User: The target is a glutathione transferase, and the binder is an 86-residue minibinder.

Target sequence: MSSGLVLYGYWRSSAAYRVRIALNLKGLAWEGRPVHLVKDGGQQHAPDYAAMNPQQLVPSLRDGERVLTQSLAIMEYLDETRPEPPLLPADAEGRTRVRALAQLVACDIHPLGNLRVLQYLERELGADEARRGAWSRHWIAIGFAAMEAMLAGHAATGRYCHGDAPGLADACLVPQVYNARRWKLPLDDYPTIRRIDEACNALEAFRAAAPEAQVDAPVG

Starting binder: MSEREKLFERMLKSADSEYFDPFQIYDYVGLFIDEEIDRLYRRFLSNVKKGNEDSIEYVEAIIKMAFTEGKLDLVEKYRRIFERVQ

What is the site like?

Advisor: It combines aromatic and basic target residues (Y10, W11, R12, Y178, R182, W183), acidic E122 and E129, and loops carrying V38 and K39, and P218, V219 and G220. All structures and binding effects here are computed, not measured.

User: How does Y19N/K64A compare with the start?

Advisor: Binder Y19 rests against target A130 and R137, while K64 grazes the target's P218–G220 loop. The candidate is predicted to bind far worse and has no reliable placement. Losing the tyrosine's packing may matter, but either replacement could be responsible.

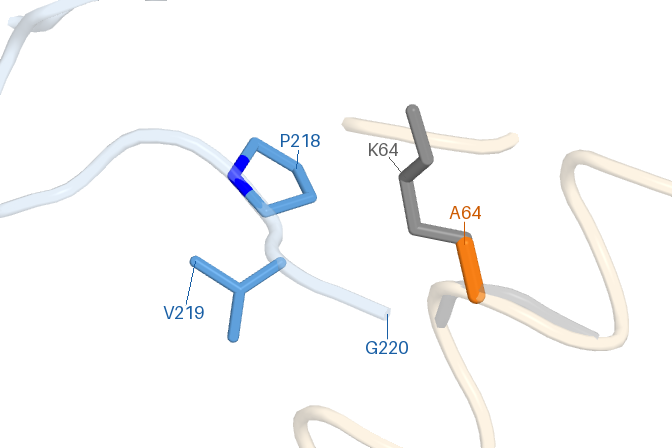
K64A overlaid on the earlier pose, with the old side chain gray, the new one orange, and target P218, V219 and G220 blue. These views use one predicted model apiece and draw its polar contacts as dashes; the description keeps to bonds found in a majority of the models.

User: What about S17F?

Advisor: S17, in a binder loop, only brushes target E129 and A130. The predicted effect is strongly negative, with no trustworthy pose. This loop may accommodate a small polar residue more easily than a bulky ring.

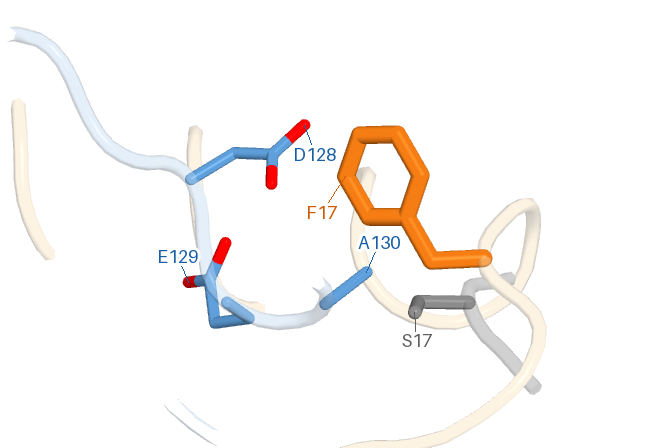
S17F beside target D128, E129 and A130.

User: And D54L/M65Y?

Advisor: On binder helix 4, D54 just reaches target K184, and M65 lies against target P218. This candidate is far inferior to the start by the score. Its placement is too uncertain for contacts to explain why.

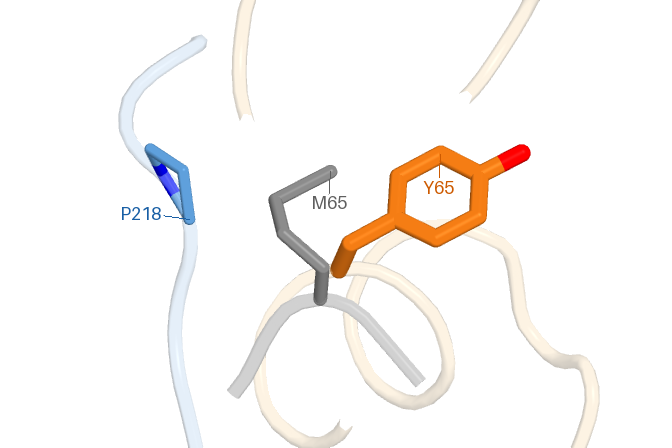
M65Y beside target P218.

User: What does V29L/F67R do?

Advisor: V29, on binder helix 2, has no lasting target contact; F67, on helix 4, covers target V219 and G220. The modelled interface improves, making this the best design so far.

L29 still makes no steady contact, and R67 keeps only V219. Binder S17 settles against target E129, while binder R10 loses its packing on target E122 and its proximity to positive R123. Arginine might suit an exposed edge, or leucine might steady the fold.

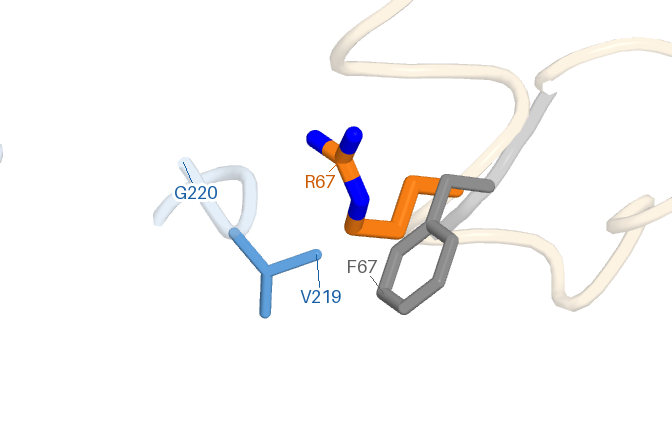
F67R with target V219 and G220.

User: Building on that, what about S17R/D21F?

Advisor: Binder S17 touches target E129. In the same loop, D21 forms a salt bridge with target R182, a backbone hydrogen bond with E129 and a contact with W183. The candidate is predicted to bind worse. R17 merely grazes target D128, and F21 meets target E129, G133, W183 and K184. That packing probably cannot repay the lost polar bonds.

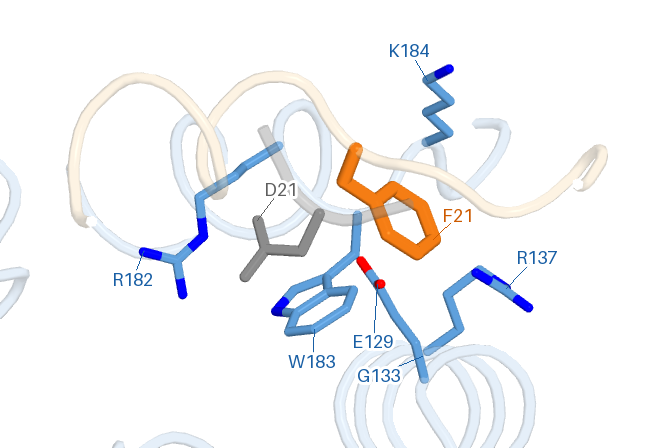
D21F among target E129, G133, R182, W183 and K184.

User: How does S17L/Q24N fare?

Advisor: Both binder residues meet target E129, S17 by packing and Q24, on helix 2, by a hydrogen bond. The predicted effect is negative. Both interactions survive, and binder D27 shifts its packing from target V38 to Y10, but the contacts offer no clear cause.

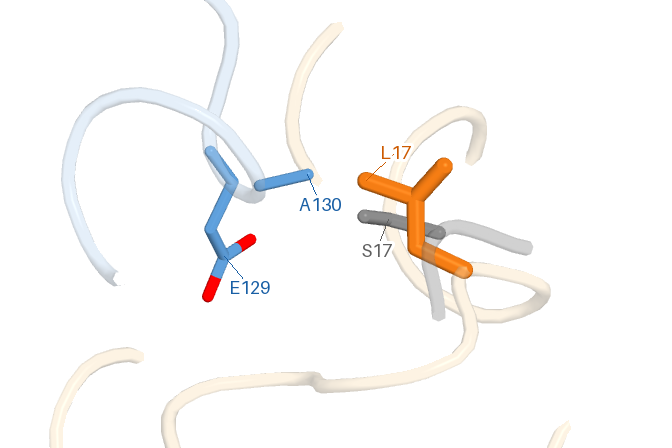
S17L near target E129 and A130.

User: And F23H/Q24E?

Advisor: Binder F23, on helix 2, nestles against target R12, Y178 and R182, while Q24 hydrogen-bonds to target E129. The modelled interface deteriorates. H23 keeps those neighbours and adds a hydrogen bond to R12, but E24 puts a negative charge beside E129 in place of the old bond. Repulsion is a plausible cause, though histidine may contribute.

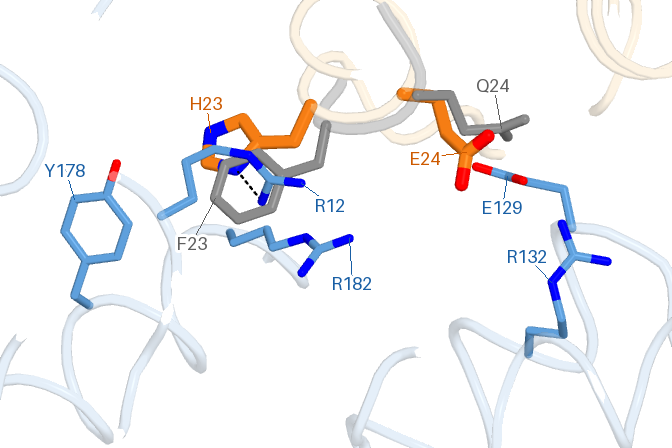
F23H/Q24E with target R12, E129, Y178 and R182.

User: What happens with F23Q/L31W?

Advisor: F23 sits in that same target pocket, and L31, further along the binder helix, touches target K39. Predicted binding is much worse, and no dependable pose emerges. Glutamine may be too polar for the pocket, or tryptophan too large beside K39.

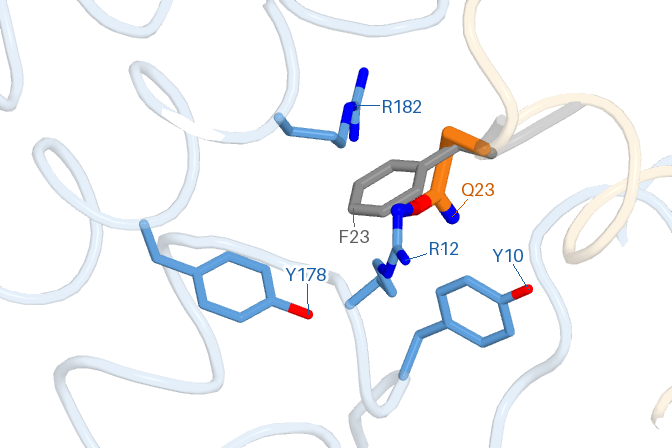
F23Q with target Y10, R12, Y178 and R182.

User: What about S14G?

Advisor: S14, on binder helix 1, lies against target E129. The candidate is superior by the score and becomes the best design so far. G14 hardly reaches E129, binder D21 no longer sits near that like charge, and binder D54 gains packing against target K184. Removing the side chain may let the neighbouring loop settle with less repulsion.

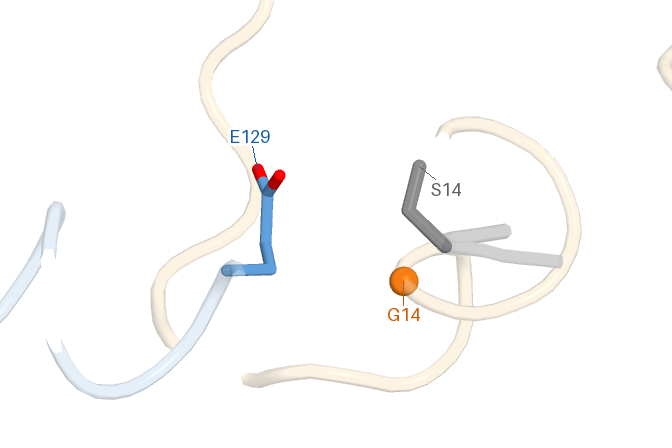
S14G beside target E129.

User: With that carried forward, how does S17V/K64D do?

Advisor: Binder S17 contacts target E129, and K64 now lies along target P218, V219 and G220. The modelled interface deteriorates sharply, leaving no credible placement. Aspartate probably cannot match lysine's long reach, and branched valine may also strain the binder loop.

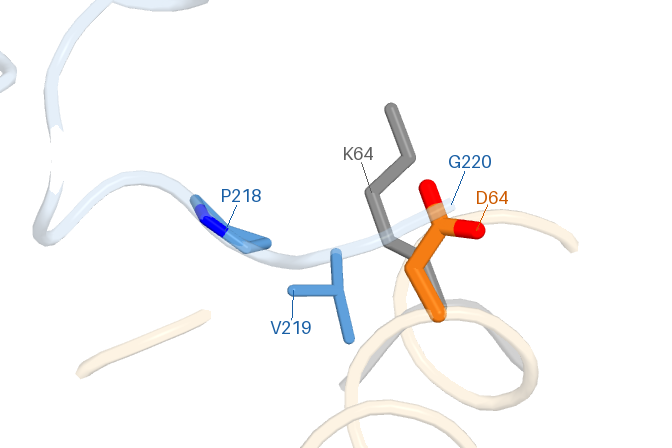
K64D overlaid on the earlier pose, near target P218, V219 and G220.

User: And I33E?

Advisor: I33 occupies a binder loop without steady target contact. Predicted binding is essentially unchanged, and the replacement is not kept. E33 makes no lasting contact either, which probably explains the indifference.

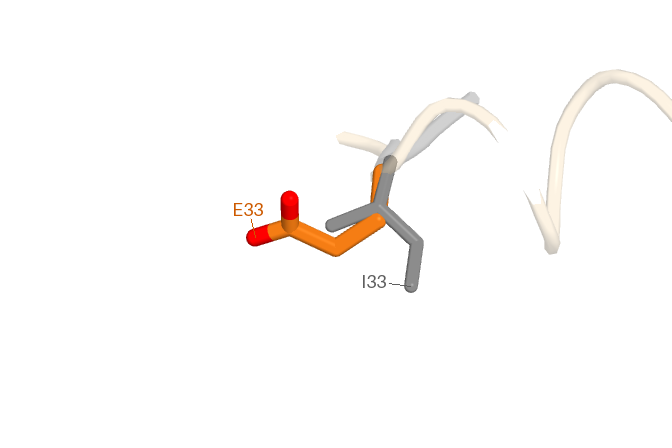
I33E, with no target residue near enough to draw.

User: What does F23Y do?

Advisor: Binder F23 rests against target R12, Y178 and R182. The candidate is inferior by the score to the best design so far. Y23 keeps the same partners, so contacts alone do not explain this; the added hydroxyl may be costly to bury.

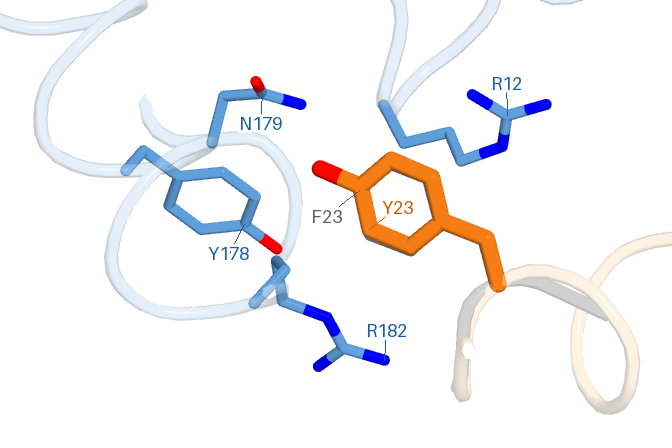
F23Y among target R12, Y178, N179 and R182.

User: How about Y19F/K64Y?

Advisor: Binder Y19 now covers target A130, G133, A134 and R137, while K64 follows the target's P218–G220 loop. The predicted effect is strongly negative, and the pose is unresolved. Either the missing hydroxyl at 19 or the bulky ring at 64 could be responsible.

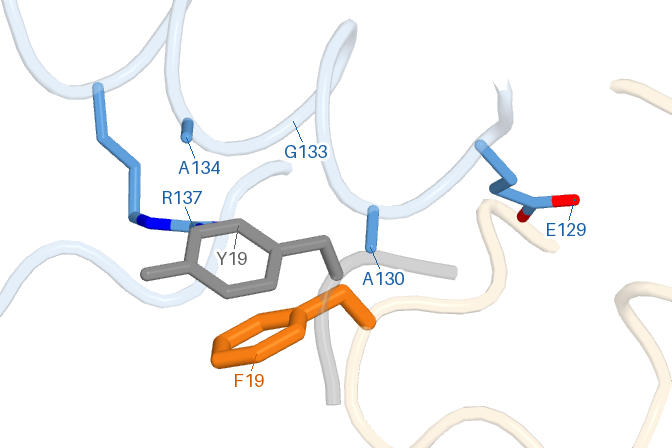
Y19F near target A130, G133, A134 and R137.

User: And F23M/Q24R?

Advisor: Binder F23 contacts target R12, Y178 and R182, and Q24 hydrogen-bonds to target E129. This candidate is predicted to bind better and becomes the best design so far.

M23 retains the ring's partners and also reaches target W11. R24 forms salt bridges with target E122 and E129, despite the target's positive R132 nearby. Flexible methionine may fit the pocket more closely while arginine complements the acidic patch, but neither can be credited separately.

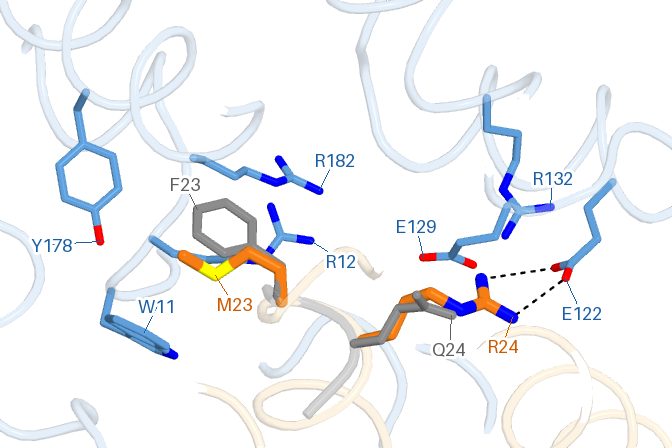
F23M/Q24R with target W11, R12, E122, E129, Y178 and R182.

User: From there, what about S17F/M65Q?

Advisor: Binder S17 leans on target E129, and M65 on target P218. The modelled interface deteriorates greatly, with no reliable pose. S17F is already damaging alone in the starting design, so it likely contributes; glutamine may also weaken the nonpolar contact with proline.

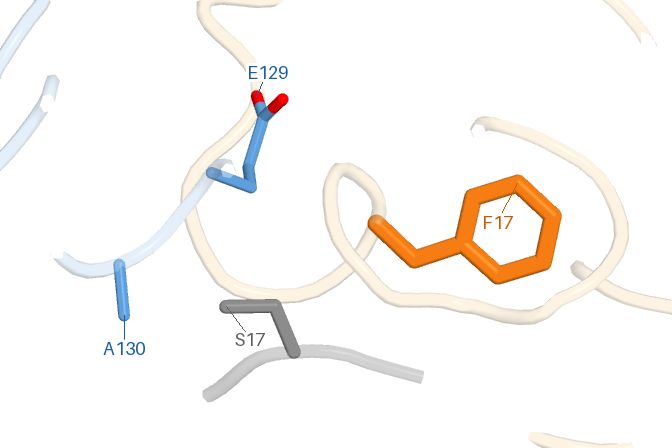
S17F overlaid on the earlier pose, beside target E129 and A130.

User: How does K64R/R67E fare?

Advisor: Binder K64 spans target P218, V219 and G220, and R67 touches V219. The predicted effect is negative. R64 gains a hydrogen bond to the V219 backbone but loses G220, E67 still touches V219, and binder M23 loses target W11. The lost packing or the charge reversal may outweigh the new bond.

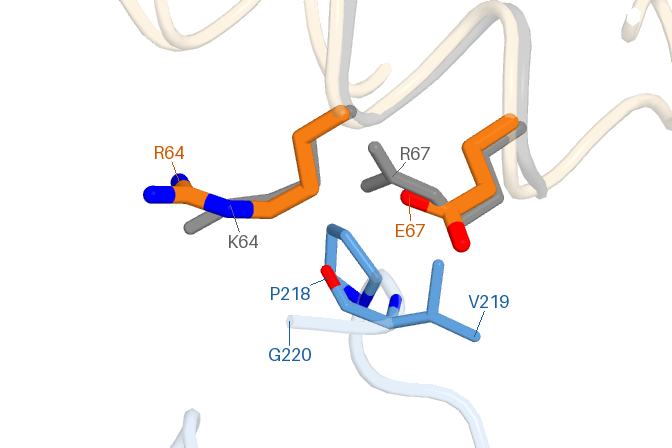
K64R/R67E with target P218, V219 and G220.

User: Which design is best overall?

Advisor: The one carrying S14G/F23M/Q24R/V29L/F67R. It is predicted to bind far better than the start, with a confidently modelled interface.

Final binder: MSEREKLFERMLKGADSEYFDPMRIYDYLGLFIDEEIDRLYRRFLSNVKKGNEDSIEYVEAIIKMARTEGKLDLVEKYRRIFERVQ

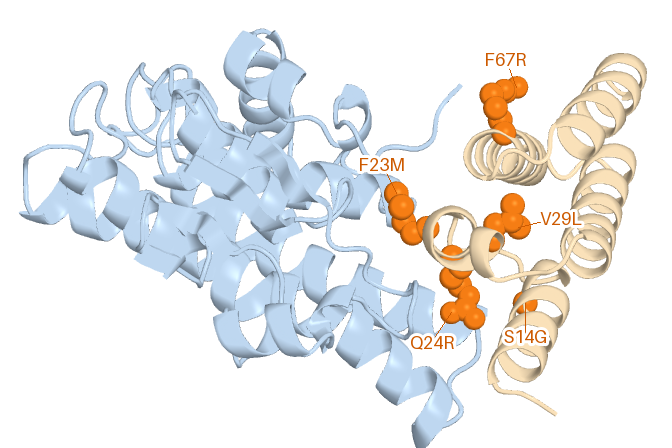
The final complex, with the target pale blue, the binder pale orange, and side chains that differ from the start as orange spheres.

User: What does this target want from a binder?

Advisor: On binder helix 2, the predictions favor flexible, nonpolar methionine at 23 against target W11, R12, Y178 and R182, paired with arginine at 24 facing target E122 and E129. The best model also keeps acidic D21 and D27 opposite target R182 and R12, and aromatic Y26 and Y28 against target W11 and V38. Nearby, small side chains are favored at binder positions 14 and 17.

On helix 4, the favored arrangement lays long K64, M65 and R67 along the target's P218–G220 loop, with T68 hydrogen-bonding to its backbone. R67's benefit cannot be separated from that of L29.

The predictions argue against phenylalanine at binder position 17 and tyrosine at 23. Less certainly, because the evidence comes from paired replacements, they also disfavor other polar residues at 23, an acid at 24, and replacing Y19, D21, K64 or M65.